Minibinder design against a hydrolase

Target hydrolase sequence: MDYFMIEENAVNRLVKEWNTYGQIVVAYDFDNTVYDYHKEGHDYSEVIELIHELDEAGAYLMVYTARPNTELYKVRNYLKENMIPFDSINKMPDFLPFTENKKLYYNILLDDRAGLESAVNILRKVLTKI

Starting binder sequence: SARRRFRRFLARFWRFMLALRRLGAALKKAGDKGAEAKLRGIVEAYEKALNAQNLTPEEKRVFKEQVDRFFAEFRQ

Backbone model:
Amino acid sequence: MDYFMIEENAVNRLVKEWNTYGQIVVAYDFDNTVYDYHKEGHDYSEVIELIHELDEAGAYLMVYTARPNTELYKVRNYLKENMIPFDSINKMPDFLPFTENKKLYYNILLDDRAGLESAVNILRKVLTKI
Amino acid sequence: SARRRFRRFLARFWRFMLALRRLGAALKKAGDKGAEAKLRGIVEAYEKALNAQNLTPEEKRVFKEQVDRFFAEFRQ
């Protein structure tokens, strides 16, 4: 099986990065990841609880949303009102080199379109090993 | 540090508020006419436990804002 297709290798790489760098950058999406965008009554508490655990452990939390810049104040207000922690919105940490590329750097992504269950499982295992 | 303390407060308080919201929803579904009084009693007990920890002004503000919003929404 290919190296990057093995969950344990992904876990071990993130643990190594965390220990080497002092933290990792966890990106998380807003809509349909922590916010019920379609008002369908979905429960996001499992992801939000993990985000709190990551925050307590010292991860850098970058909100990574497709919302236009004119709506980012709504995102910020919702996260604060609902006690969902974050360090930045659509902006890389200051301690990383600036890039003009459109893709921002992160070590792992929490997003309903990016295998959310797998990322949650990986991060839970990382938290037990750091 | 002050940042680590505040993060711990937020995580714990968020878990409490989640449990409170779930209980409130269950009491409403059951038609419990004493639901608000029961929820206020639970909040009061939690507040007493928190006061033993000498909350910071920001922690007190977050506590009050979240509790007030919860009951305003519960009455809708």

All structures and effects described here were computed from models of the complex, and none was measured.

1. The mutant with F13L and L55Y was predicted to bind better than the starting design. On the binder's first helix, F13 had rested against target M83, and the smaller leucine kept that hydrophobic contact, so an aromatic ring did not seem necessary. Binder position 55 lay in a loop and made no lasting contact with the target as either leucine or tyrosine. The contacts did not explain the gain, and neither substitution could be credited alone. Both were carried forward into the parent sequence, the best design so far, on which each new mutant was built.

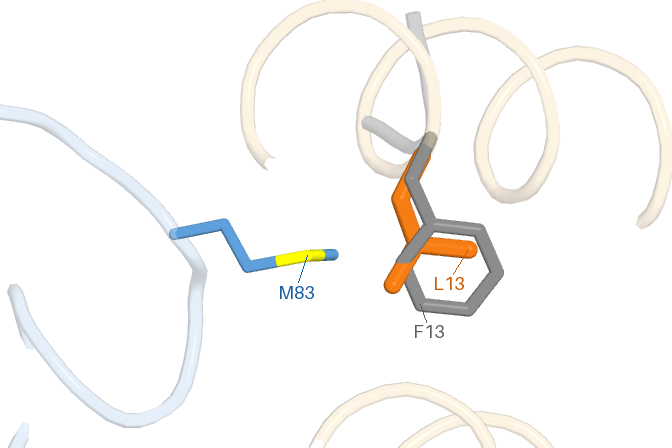
F13L beside target M83, with the old side chain in gray, the new one in orange and the target in blue. The close-ups each come from a single predicted structure, whose polar contacts are dashed; the description keeps to bonds found in a majority of the models.

2. L13W was predicted to impair binding severely. The parent's leucine had packed against target M83, whereas the mutant could not be placed on the target with confidence. Tryptophan is bulkier than either leucine or phenylalanine, and may have been too large for the space beside the methionine. The parent sequence kept L13.

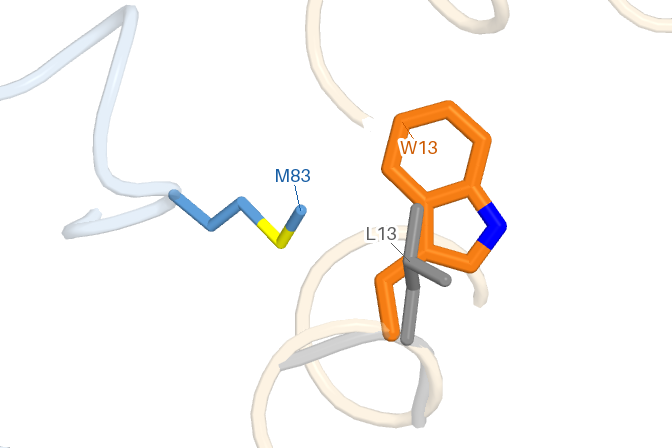
L13W with target M83.

3. R7Y underperformed by a wide margin in silico. Binder R7, on the first helix, had lain against target D55, formed salt bridges with D55 and D87, and donated a hydrogen bond to the backbone of F86. Tyrosine only grazed target D55 and E56. A neutral, rigid ring cannot pair with carboxylates as a flexible, positive side chain can, which probably accounted for the loss. The substitution was dropped.

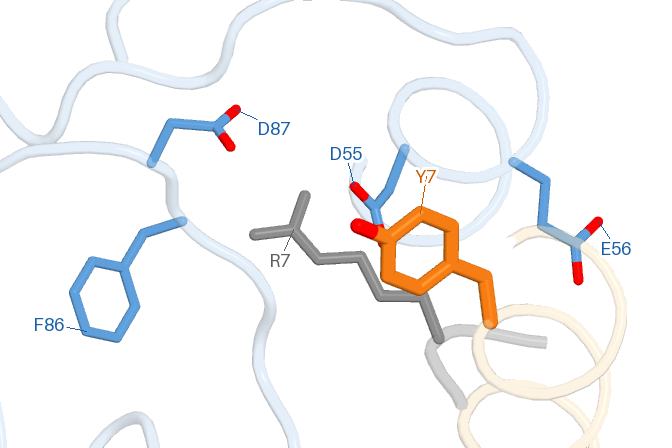
R7Y with target D55, E56, F86 and D87.

4. With W14N, the design was predicted to bind much worse. W14 had been central to the first helix's binding face, spreading its ring across target S45, I48, E49, H52 and M83. The asparagine mutant had no reliable binding pose. A small polar amide offers little of the indole's broad hydrophobic surface, and likely left this patch uncovered. W14 was retained.

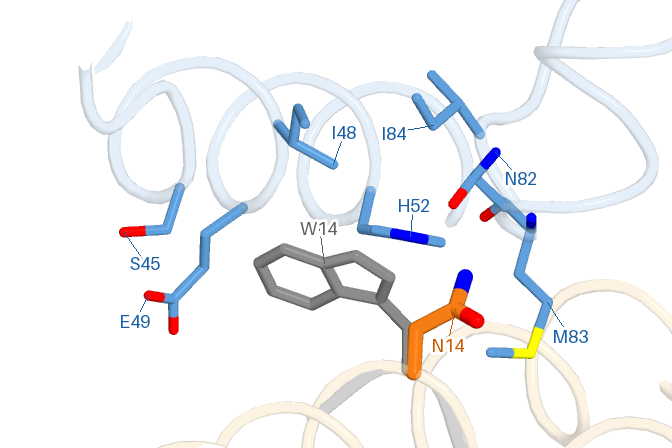
W14N, overlaid on the parent's pose, with target S45, I48, E49, H52 and M83.

5. Together, R7L, L10Q and R15L were predicted to weaken binding greatly. In the parent's first helix, R7 had paired with target D55 and D87, L10 had touched M83, and R15 had formed a salt bridge with E56. The mutant's placement on the target was uncertain. It had lost positive charges facing acidic residues and gained a polar group at a hydrophobic contact. Any of these changes could have done harm, and none was kept.

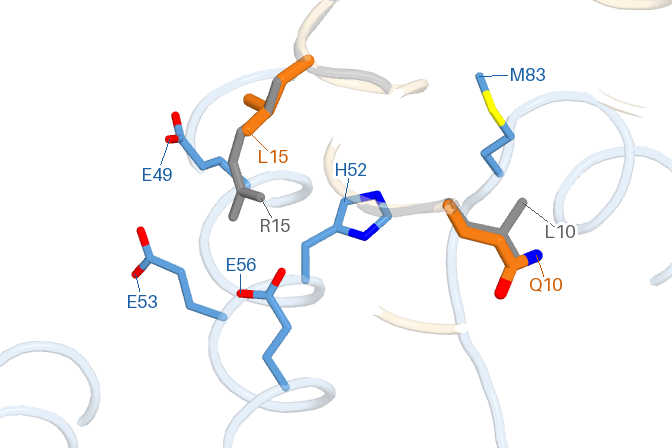
R15L and L10Q, overlaid on the parent's pose, with target E49, H52, E53, E56 and M83.

6. The pair R7K and R22Q fared far worse than the parent sequence in silico. Binder R22, farther along the first helix, had formed a salt bridge with target D43 and a hydrogen bond with S45, while R7 held D55, D87 and the F86 backbone. No dependable pose emerged for the mutant. Lysine preserves the charge at position 7 with fewer hydrogen-bond donors, whereas glutamine removes the charge at position 22. This mutant could not separate the two effects, and the parent stood.

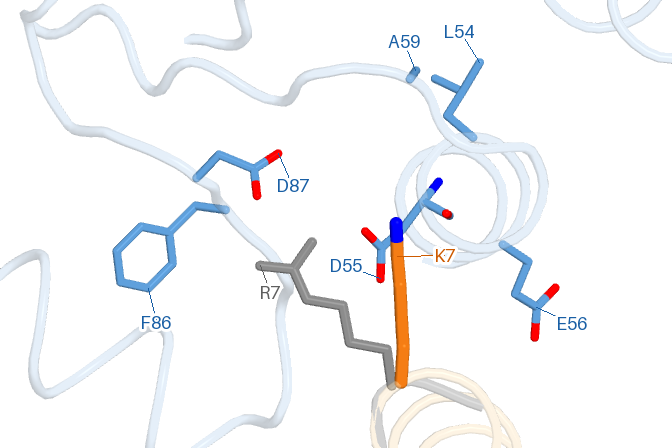
R7K, overlaid on the parent's pose, with target D55, E56, F86 and D87.

7. Combining R7Y, R15N and L18T was predicted to make binding much worse. The parent's arginines had paired with target D55, D87 and E56, and its L18, also on the first helix, had sat against target S45. The mutant's position on the target was unresolved. Since R7Y had been very damaging alone, the result said little about the neutral asparagine or the smaller, more polar threonine. All three substitutions were discarded.

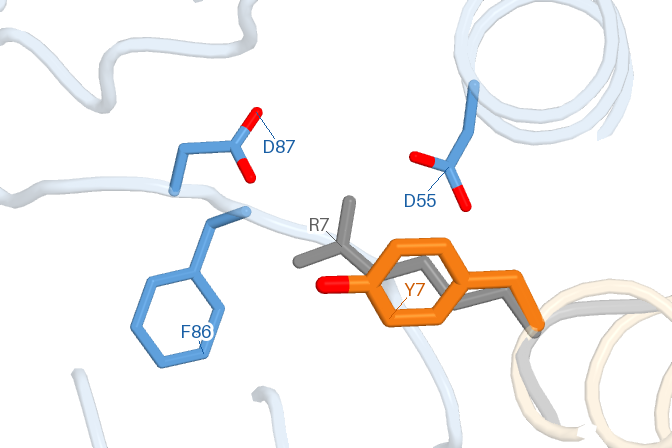
R7Y, overlaid on the parent's pose, with target D55, F86 and D87.

8. Y46F was predicted to improve binding. This position on the binder's second helix had no persistent target contact before or after losing its hydroxyl. Elsewhere, binder R4 gained a hydrogen bond to the backbone of target D55. The effect was presumably indirect, perhaps through packing among the binder's own helices, although the contacts did not establish this. F46 joined the parent sequence.

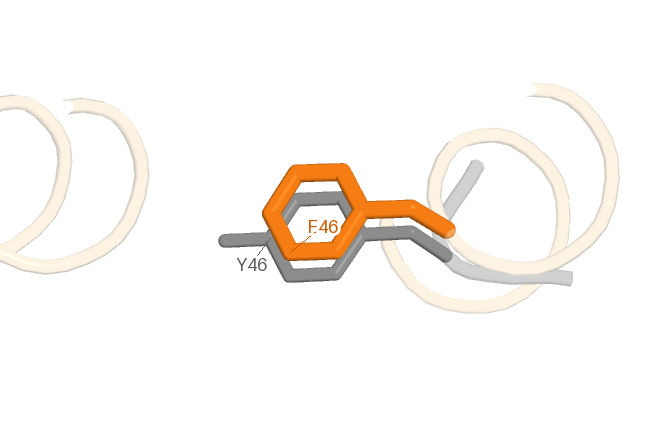
Y46F, with no target residue close enough to be drawn.

9. R40Q left predicted binding essentially unchanged. Neither arginine nor glutamine at this second-helix position engaged the target steadily. The hydrogen bond from binder R4 to the target D55 backbone disappeared, suggesting that it contributed little. The charge at position 40 seemed dispensable, but with no gain the parent sequence kept R40.

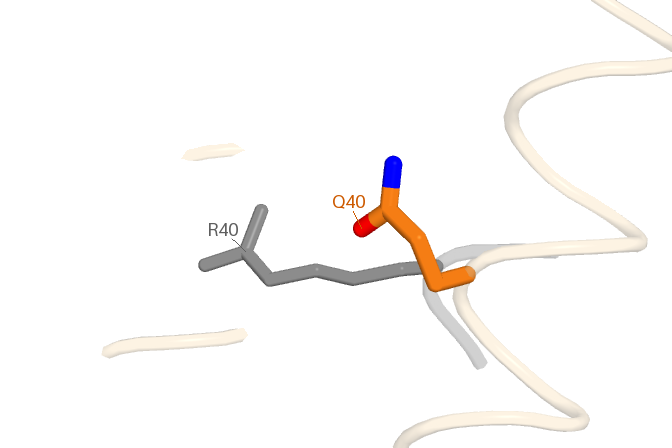
R40Q, with no target residue near enough to appear.

10. The mutant carrying R7K, R8A and A49E outperformed the parent sequence in silico. Binder K7 still packed against target D55 and formed a salt bridge with it, but gave up the arginine's contacts with P85, F86 and D87. Its neighbour R8 had made no stable contact, and A8 just brushed target E56. Binder position 49, on the second helix, stayed off the interface. Binder L10 gained packing against target H52, while R4 lost its hydrogen bond to the D55 backbone. No single substitution could be credited, and all three were carried forward. Lysine was evidently tolerated at position 7, which cast suspicion on R22Q in mutant 6, though the surrounding sequences differed.

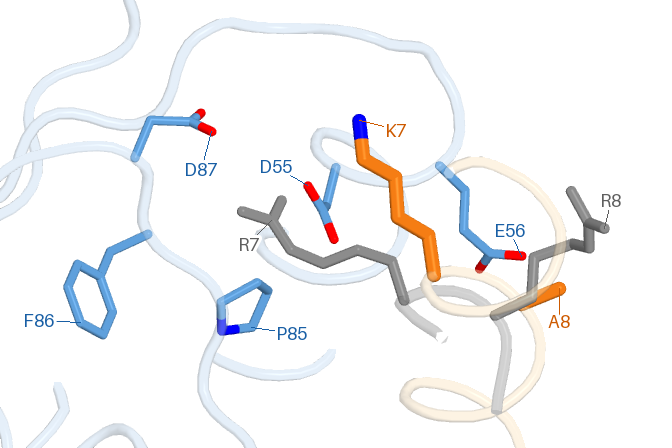
R7K and R8A with target D55, E56, P85, F86 and D87.

11. A large drop in binding was predicted for L10I with A11Q. Binder L10 had packed against target H52 and M83, but isoleucine reached only M83. Binder A11 had fitted against target H52 and E56, but glutamine touched only H52. Nearby, binder R15 traded its salt bridge with target E56 for one with E53. Branching close to the backbone at position 10, or extra length at position 11, may have disturbed how the helix sat. Neither substitution was adopted.

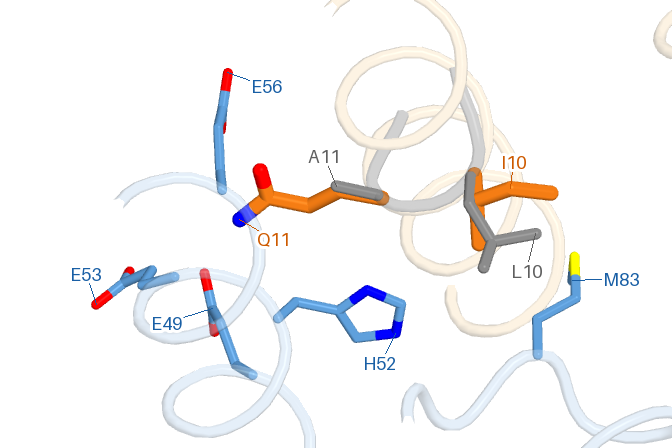
A11Q and L10I with target E49, H52, E53, E56 and M83.

12. L10G with R15N was predicted to bind far worse. The parent's L10 had covered target H52 and M83, and its R15 had formed salt bridges with target E49 and E56. The mutant yielded no trustworthy pose. Glycine removes the packing side chain and tends to destabilize helices, while asparagine is short and uncharged, so either could have been responsible. The parent sequence was unchanged.

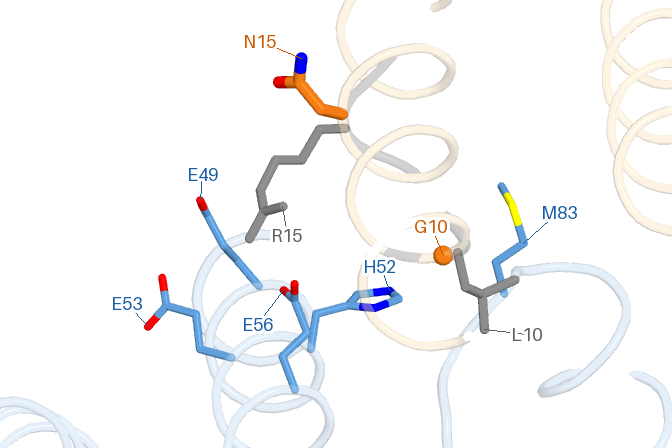
R15N and L10G, overlaid on the parent's pose, with target E49, H52, E53, E56 and M83.

13. The L10K and L18I mutant underperformed in silico. Lysine still lay against target M83, as its hydrocarbon stem allows, but lost the leucine's contact with H52. Isoleucine at binder position 18 no longer held the contact with target S45. A new hydrogen bond from binder K7 to the target D55 backbone did not make up the difference. Leucine's shape may have suited both sites better, though their contributions were not separated. Both leucines stayed.

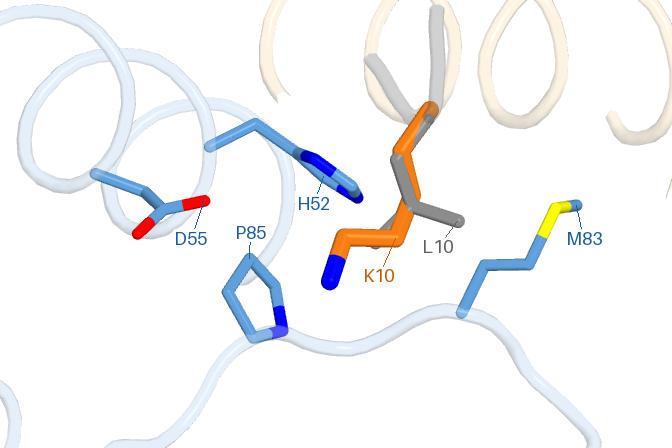
L10K with target H52, D55, M83 and P85.

14. On its own, R15V was predicted to impair binding sharply. Arginine had bridged target E49 and E56, whereas valine made no sustained contact. This isolated a position previously changed only in combination, and suggested that it needed a long, positive side chain to reach the glutamates. That reading also fitted the poor results of mutants containing R15L or R15N. R15 remained in the parent sequence.

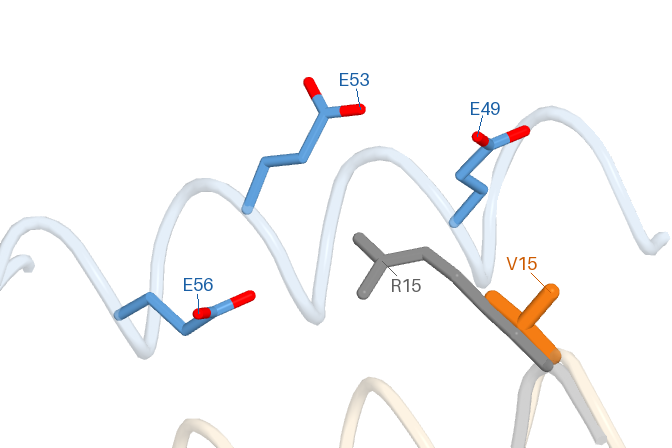
R15V with target E49, E53 and E56.

15. R3I was predicted to bind about as well as the parent sequence. Near the start of the first helix, R3 had formed a salt bridge with target D87 in the starting design, but had no steady contact in this parent. Isoleucine had none either, so there was apparently little to lose. The substitution was not carried forward.

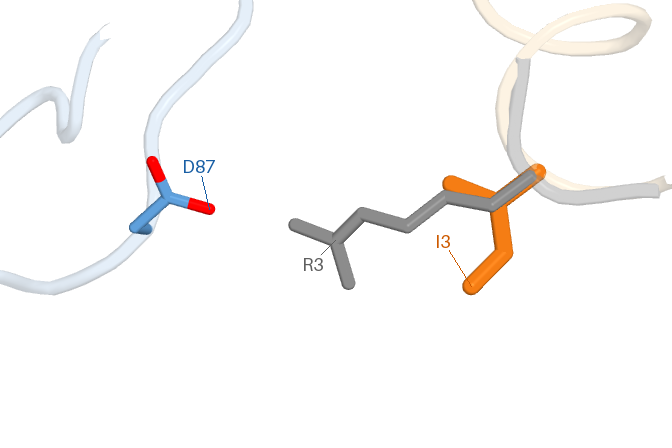
R3I with target D87.

16. L13W, now in the updated parent sequence, was predicted to bind much worse. This time tryptophan was modelled against target M83, as leucine had been. Binder L10 gained contact with target P85, but R69, on the binder's third helix, lost its hydrogen bond to the target E81 backbone. The larger ring may have nudged that helix away from the target, consistent with the crowding inferred for mutant 2. L13 was kept.

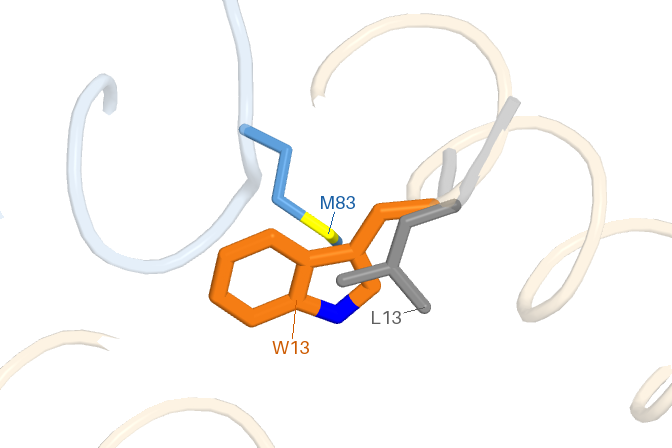
L13W in the updated parent sequence, with target M83.

The best design overall was mutant 10, which carried R7K, R8A, F13L, Y46F, A49E and L55Y relative to the start. It was predicted to bind far better than the starting design, with a confidently modelled interface.

Final binder sequence: SARRRFKAFLARLWRFMLALRRLGAALKKAGDKGAEAKLRGIVEAFEKELNAQNYTPEEKRVFKEQVDRFFAEFRQ

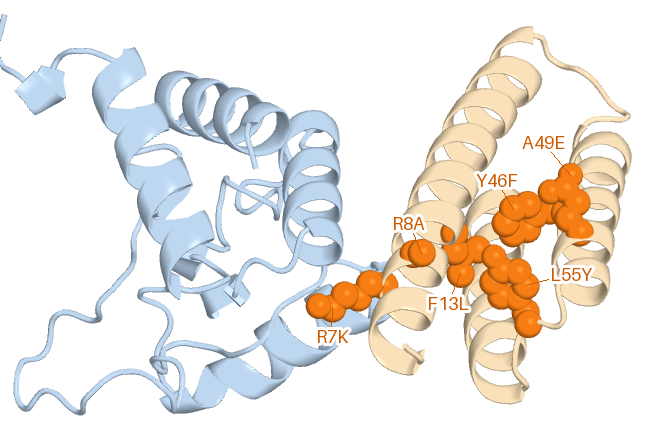
The final complex, with the target in pale blue, the binder in pale orange and side chains that differ from the start as orange spheres.

For this target, the predictions favored a helix with a hydrophobic centre flanked by positive charges. Binder W14 covered the patch formed by target S45, I48, E49, H52 and M83, while binder L10, L13 and M17 gathered around M83. Small A11 fitted against target H52 and E56, and L18 met target S45. Around this centre, the models favored lysine or arginine at binder position 7 for target D55, arginine at 15 for target E49 and E56 and, less directly, arginine at 22 for target D43 and S45. From the third helix, Q66 and R69 hydrogen-bonded to the target E81 backbone, although neither they nor M17 were varied.

The clearest changes to avoid were a small polar residue at binder position 14, tryptophan at 13, and uncharged replacements at 7 or 15. Changes at 10, 11, 18 and 22 also fared poorly, but were tried only in combination. Positions 3 and 40 tolerated the loss of their charge, and the predicted gain from Y46F suggested that positions away from the interface were also worth varying.